Side-chain replacements in a minibinder against a Bacteroidota HPt domain

The target is an HPt domain-containing protein from a Bacteroidota bacterium.

Target sequence: MVVDKKKIDALIEELGENSFFELYNIFLEEVSVVVEGMRNGLMDNNIVAFQGWAHRGKTTAGTFGITNLSKQLDYYAHCKPNKINLEKAQKLVEECEKEFILAIDEINDYIRTNIQKY

Starting minibinder: MSEGERKKKARQLVLKESLSTFLFLIENDDFKAALEKFLKTGKTDDKAVNVAVKLVKRMKKLLANADELREFLKEEGFSEEQIEYLVGVFKIVA

All structures and outcomes here are computed predictions, not measurements.

1. The first variant combines Ala10Leu, Glu17Leu and Phe24Lys in binder helix 1. In the starting design, our reference, Ala10 packs against target Leu15, Glu17 forms a salt bridge with target Arg56 and a hydrogen bond with Thr63, and Phe24 rests on target Gln51, His55, Ala77 and His78. Our calculations indicate that the combination strongly disfavors complex formation. No reliable pose emerges, so the new contacts are unknown. Removing a charge pair and an aromatic ring together could explain this, but no replacement can be singled out.

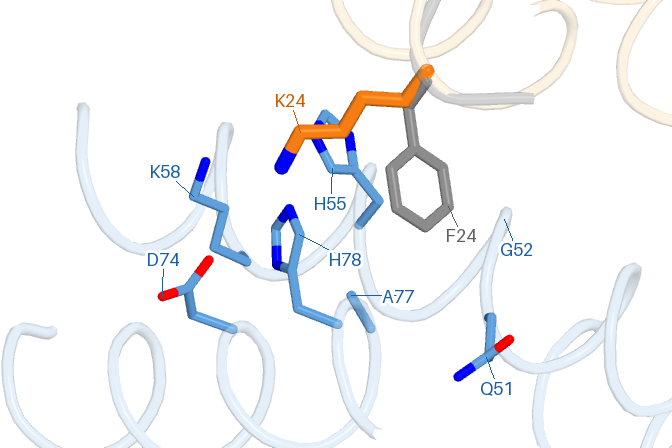
Phe24Lys laid onto the earlier pose near target Gln51, His55, Ala77 and His78, with the old side chain gray, the new one orange and target residues blue. In every panel, a dashed line is a polar contact in that particular model; a bond that most other predictions lack is treated as absent in the text.

2. Next come Lys47Pro and Lys54Gln in binder helix 3, plus Ala64Asp in a loop. Lys47 pairs with target Asp44, Lys54 lies against target Trp53, and Ala64 has no steady contact. With these replacements, the binder is predicted to end up binding much better, and the variant becomes the reference. Pro47 only grazes target Asp44, Asn46 and Ala49, Gln54 stays on Trp53, and Asp64 makes no lasting contact. Proline may steady the start of the helix, but the contacts do not explain the gain or show which replacement earns it.

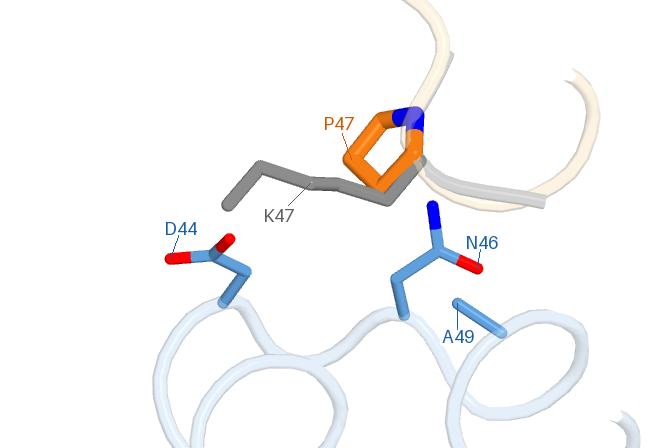
Lys47Pro beside target Asp44, Asn46 and Ala49.

3. Lys9Glu, Ala10Val and Ser20Ala all sit in helix 1. Lys9 forms a salt bridge with target Glu14, both Lys9 and Ala10 contact target Leu15, and Ser20 brushes target His55 and Thr59. This variant is predicted to be strongly affinity-lowering and is dropped. Glu9 puts a negative charge beside Glu14, Val10 additionally reaches target Ser19, Glu22 and Leu23, and Ala20 just brushes His55. Binder Glu3 also loses its hydrogen bond to target Asn18. Repulsion is a plausible cause, though crowding by valine could contribute.

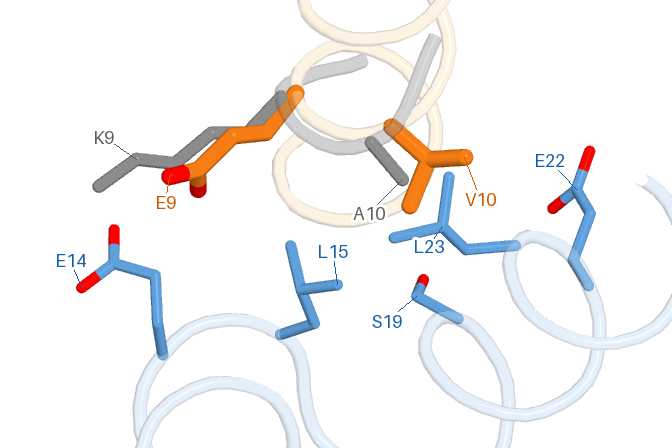
Ala10Val and Lys9Glu with target Glu14, Leu15, Ser19, Glu22 and Leu23.

4. Leu19Gly changes a helix 1 residue with no steady target contact. Against the reference, it is predicted to leave a much poorer binder, so leucine stays. Gly19 makes no steady contact either, yet binder Glu3, Lys9 and Leu25 lose their hold on target Asn18, Leu15 and Gly52, respectively. Glycine is flexible and forms helices poorly, so it probably loosens the helix that presents these residues.

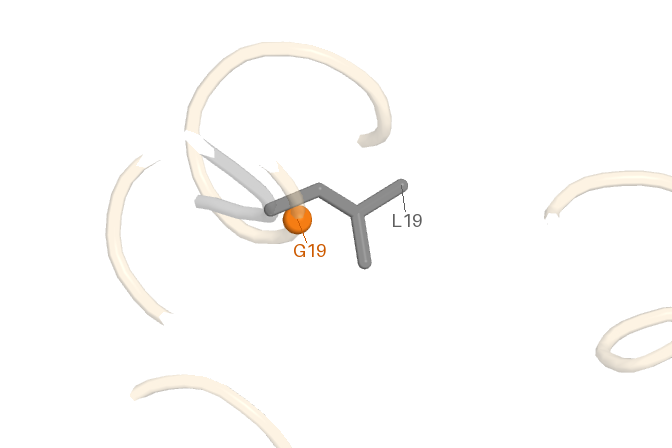
Leu19Gly, with the old binder laid onto the new pose and no target residue close enough to draw.

5. Glu17Ala removes the helix 1 carboxylate that engages target Arg56 and Thr63 from a side chain that also packs on Thr59. As far as predicted binding goes, it is detrimental, and the reference stands. Ala17 keeps only the Thr59 contact, and binder Leu13 slips off target Leu23. A methyl group can form neither the salt bridge nor the hydrogen bond, which likely explains the loss.

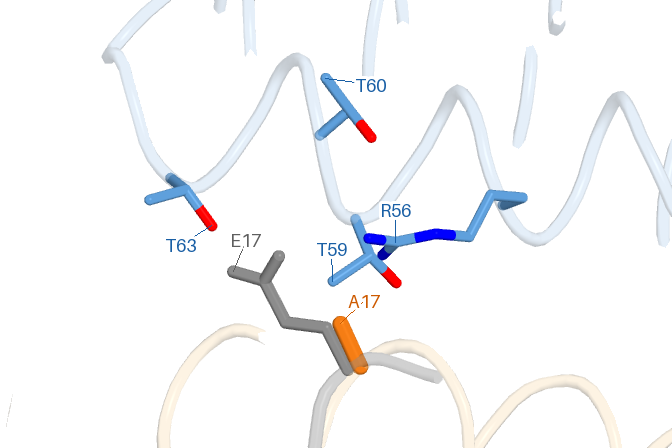
Glu17Ala facing target Arg56, Thr59, Thr60 and Thr63.

6. This variant joins Arg6Met and Ser20His in helix 1 with Phe31Val in helix 2. Arg6 hydrogen-bonds to the backbone of target Glu13 and lies against Leu15 and Gly16. Ser20 skims target His55 and Thr59, and Phe31 skims target Val48. The calculations indicate that the set strongly disfavors complex formation, and it is discarded. Met6 keeps Leu15 and gains a backbone hydrogen bond with target Ser19 but loses the one to Glu13, while His20 and Val31 remain peripheral. Losing arginine is a reasonable suspect, although this variant cannot isolate it.

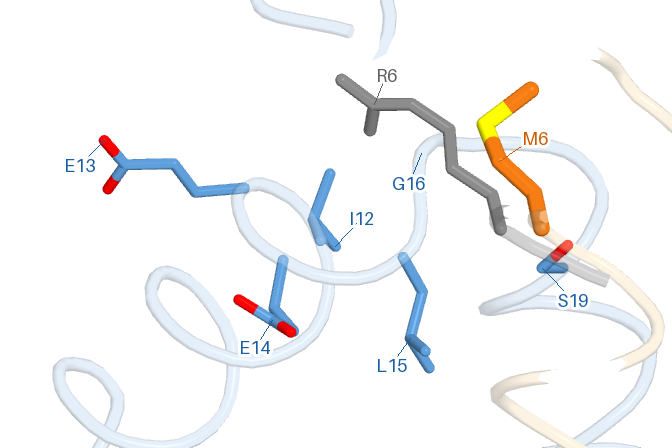
Arg6Met near target Glu13, Leu15, Gly16 and Ser19.

7. Phe24His swaps the helix 1 ring that sits on target Gln51, His55, Ala77 and His78. Here the binder is expected to end up binding much worse, so phenylalanine is kept. His24 retains most of those neighbors and hydrogen-bonds to the Ala77 backbone, but leaves Gln51. Elsewhere some contacts form, while binder Val51 comes off target Gly52. The patch seems to prefer a larger, less polar ring, even at the cost of a hydrogen bond.

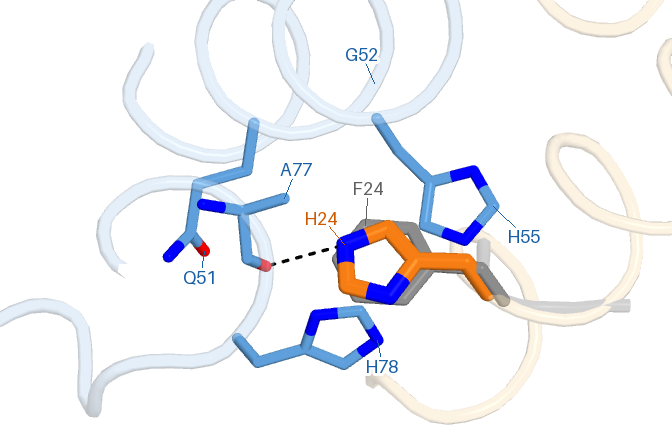
Phe24His among target Gln51, His55, Ala77 and His78.

8. Ser20Gln lengthens a helix 1 side chain that lightly touches target His55 and Thr59. The variant is predicted to be affinity-lowering and is not kept. Gln20 touches the same residues just as lightly, so the contacts offer no clear explanation.

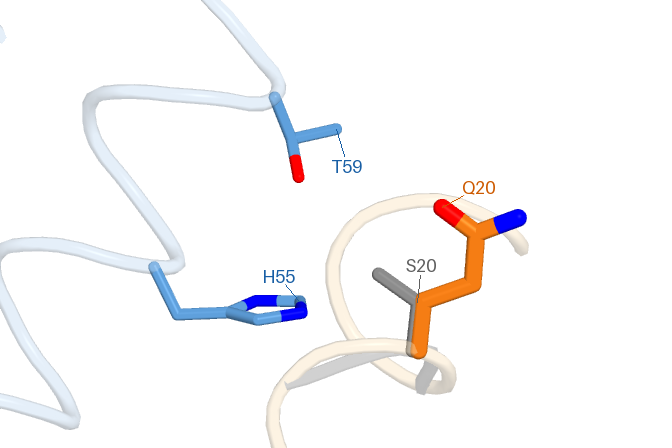
Ser20Gln next to target His55 and Thr59.

9. Glu17Met returns to the helix 1 partner of target Arg56, Thr59 and Thr63. Compared with the reference, the modelled result is a much poorer binder, and glutamate stays. Met17 packs on Thr59 and has a backbone hydrogen bond with Arg56, which binder Ser18 now also bonds to. However, the salt bridge and the Thr63 bond are gone, and binder Leu25 leaves target Gly52. Taken with alanine, this suggests that length cannot substitute for the carboxylate.

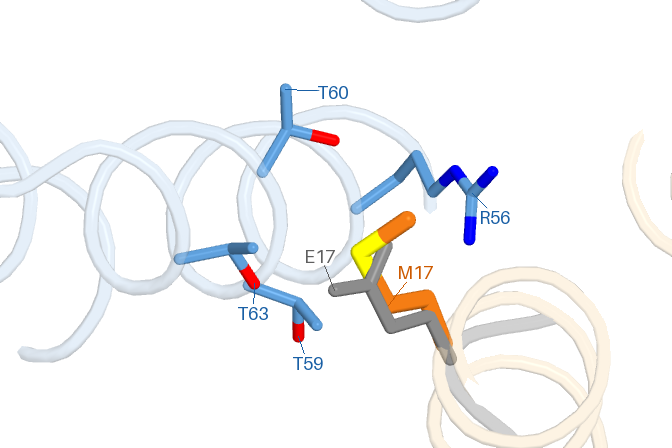
Glu17Met facing target Arg56, Thr59, Thr60 and Thr63.

10. Arg6Met is now made alone, where helix 1 meets the backbone of target Glu13 and rests on Leu15 and Gly16. For predicted binding it is highly detrimental, and the reference is unchanged. Met6 retains only Leu15, and binder Glu3, Lys9 and Val51 lose contacts too. Arginine probably pins this end of the binder by donating a hydrogen bond to a backbone carbonyl, which methionine's side chain cannot do. This replacement could by itself account for variant 6.

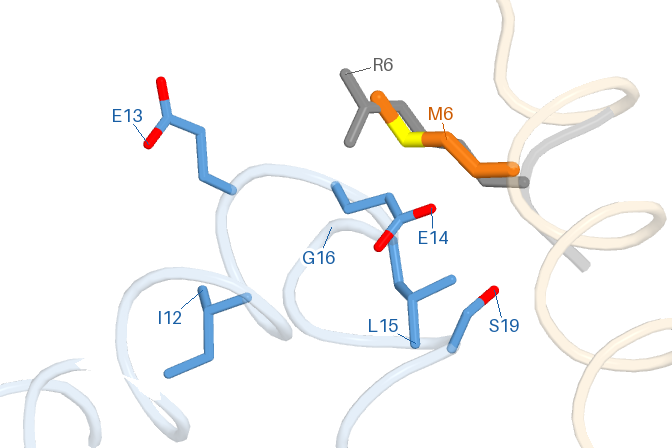
Arg6Met alongside target Glu13, Glu14, Leu15 and Gly16.

11. Lys7Asn in helix 1 comes with Val51Phe and Gln54Thr in helix 3. Lys7 has a backbone hydrogen bond with target Ser19 and a salt bridge with Glu22. Val51 nestles against target Ala49, Gly52 and Trp53, and Gln54 also contacts Trp53. Our calculations indicate that these replacements strongly disfavor complex formation, so none is kept. The model finds no trustworthy pose. Phenylalanine may be too bulky for the close approach to Gly52, but the other replacements could share the blame.

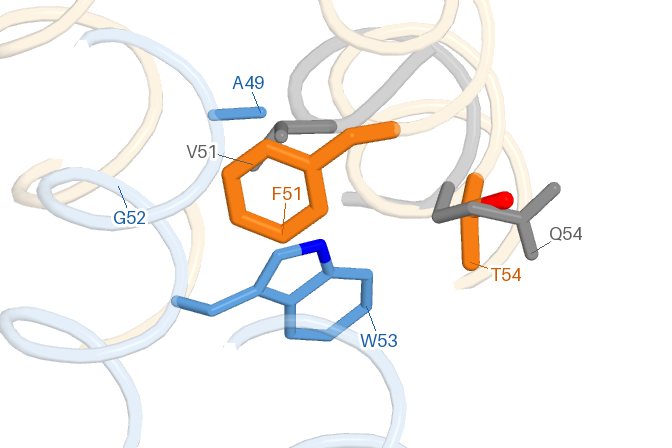
Val51Phe and Gln54Thr by target Ala49, Gly52 and Trp53.

12. Ser18Leu alters a helix 1 residue that only just reaches target Arg56. The binder is predicted to end up binding better, making this the new reference. Leu18 packs against Arg56, as does binder Thr21 now, while binder Val14 gains target Ile26 and Phe31 gains target Val48. Arginine has a hydrocarbon stem beneath its charged tip, and leucine probably covers it better than serine does. Leucine's preference for helices may also help.

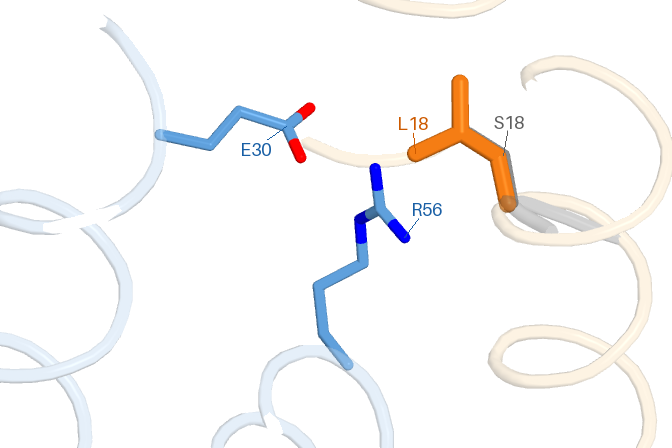
Ser18Leu near target Arg56 and Glu30.

13. Ile26Leu changes a binder helix 1 residue that has no steady contact with the target. This variant is predicted to be affinity-enhancing and takes over as the reference. Leu26 also stays off the target, but binder Asn28, Pro47 and Leu55 now pack on target Val48, Asn46 and Arg56, respectively. Binder Phe31 and Arg58 give up packing on target Val48 and Glu30. The effect looks indirect, perhaps a small adjustment in how the binder's helices fit together.

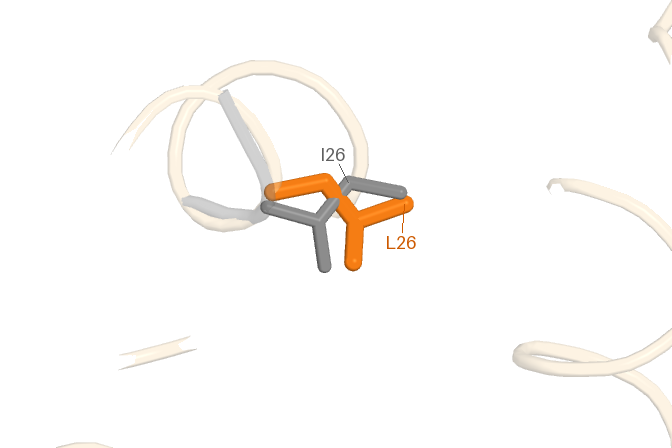
Ile26Leu, with no target residue near enough to draw.

14. Arg58Tyr replaces a helix 3 residue that packs on target Ile26 and forms salt bridges with Glu29 and Glu30. Against the reference, it is predicted to leave a poorer binder, so arginine stays. Tyr58 merely packs on Glu30. Binder Lys61 picks up a salt bridge to Glu29, and Lys7 loses its bond with target Ser19. This acidic patch apparently suits a positive side chain better than a neutral ring.

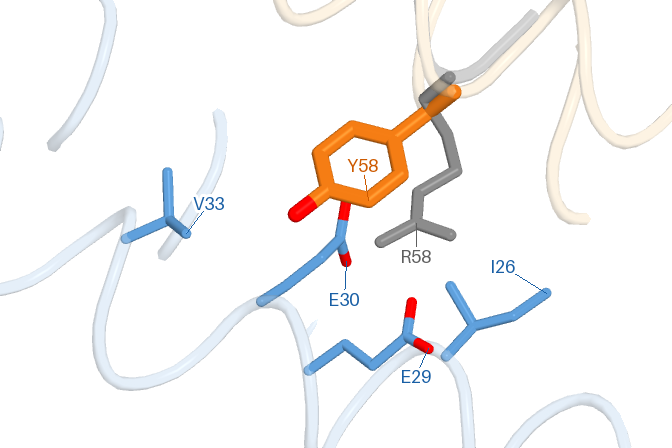
Arg58Tyr with target Ile26, Glu29, Glu30 and Val33.

15. Glu17Pro puts proline within helix 1, where glutamate engages target Arg56, Thr59 and Thr63. As far as predicted binding goes, it is detrimental and is set aside. Pro17 keeps only Thr59, and binder Glu3, Lys7 and Asp46 lose hydrogen bonds to the target. Proline may strain the helix, but the missing carboxylate is the likely common cause with alanine and methionine.

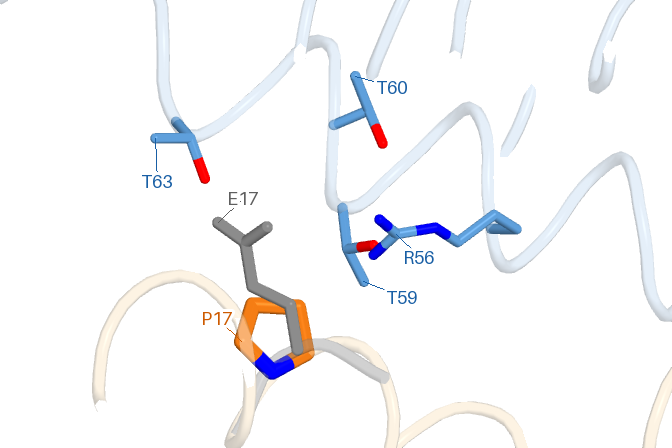
Glu17Pro facing target Arg56, Thr59, Thr60 and Thr63.

16. Lys7His changes a helix 1 residue whose contact in the current reference is a backbone hydrogen bond with target Ser19. The calculations indicate that it is about neutral toward complex formation, and the reference stands. His7 keeps that bond and adds one to target Glu22, while binder Asn28 leaves target Val48. The retained bond may explain the tolerance.

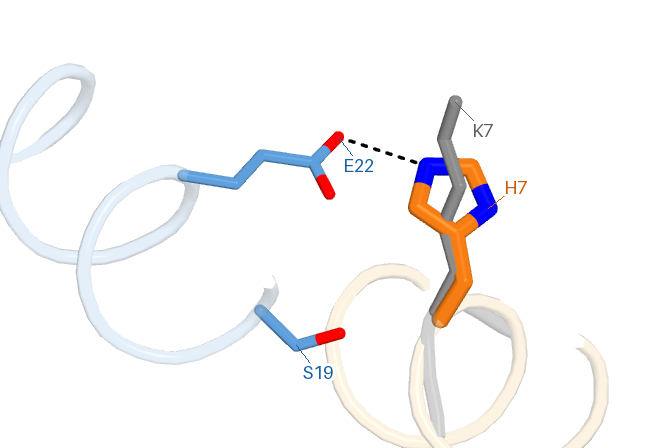
Lys7His beside target Ser19 and Glu22.

The best design overall is variant 13, which carries Ser18Leu, Ile26Leu, Lys47Pro, Lys54Gln and Ala64Asp. It is predicted to bind much better than the start, with a confidently modelled interface.

Final sequence: MSEGERKKKARQLVLKELLSTFLFLLENDDFKAALEKFLKTGKTDDPAVNVAVQLVKRMKKLLDNADELREFLKEEGFSEEQIEYLVGVFKIVA

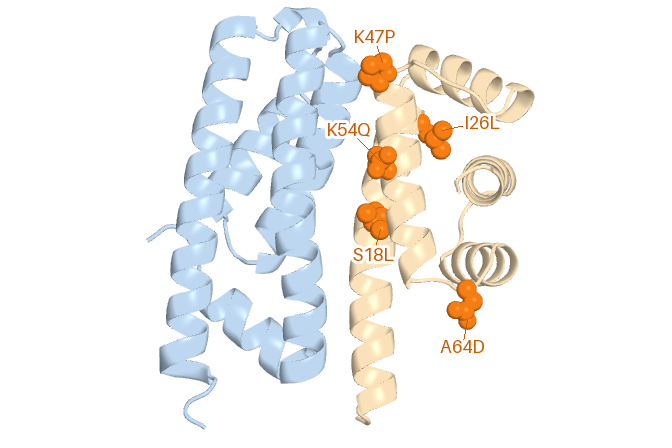
The final complex, with the target pale blue, the binder pale orange and side chains that differ from the start as orange spheres.

For this target, the predictions favor a binder helix 1 with arginine at 6 for the backbone of target Glu13 and Glu14, glutamate at 17 for target Arg56 and Thr63, leucine at 18 against Arg56, and phenylalanine at 24 on the patch around target His55 and Ala77. In helix 3, they favor arginine at 58 for target Glu29 and Glu30. Support for lysine at 9, small residues at 10 and 51, and the Pro47, Gln54 and Asp64 set comes only from combined replacements. Away from the interface, leucine is favored at both 19 and 26, and at its edge position 7 accepts lysine or histidine. The predictions argue against removing the charges at 6, 17 or 58, and against glycine at 19, glutamine at 20 or histidine at 24.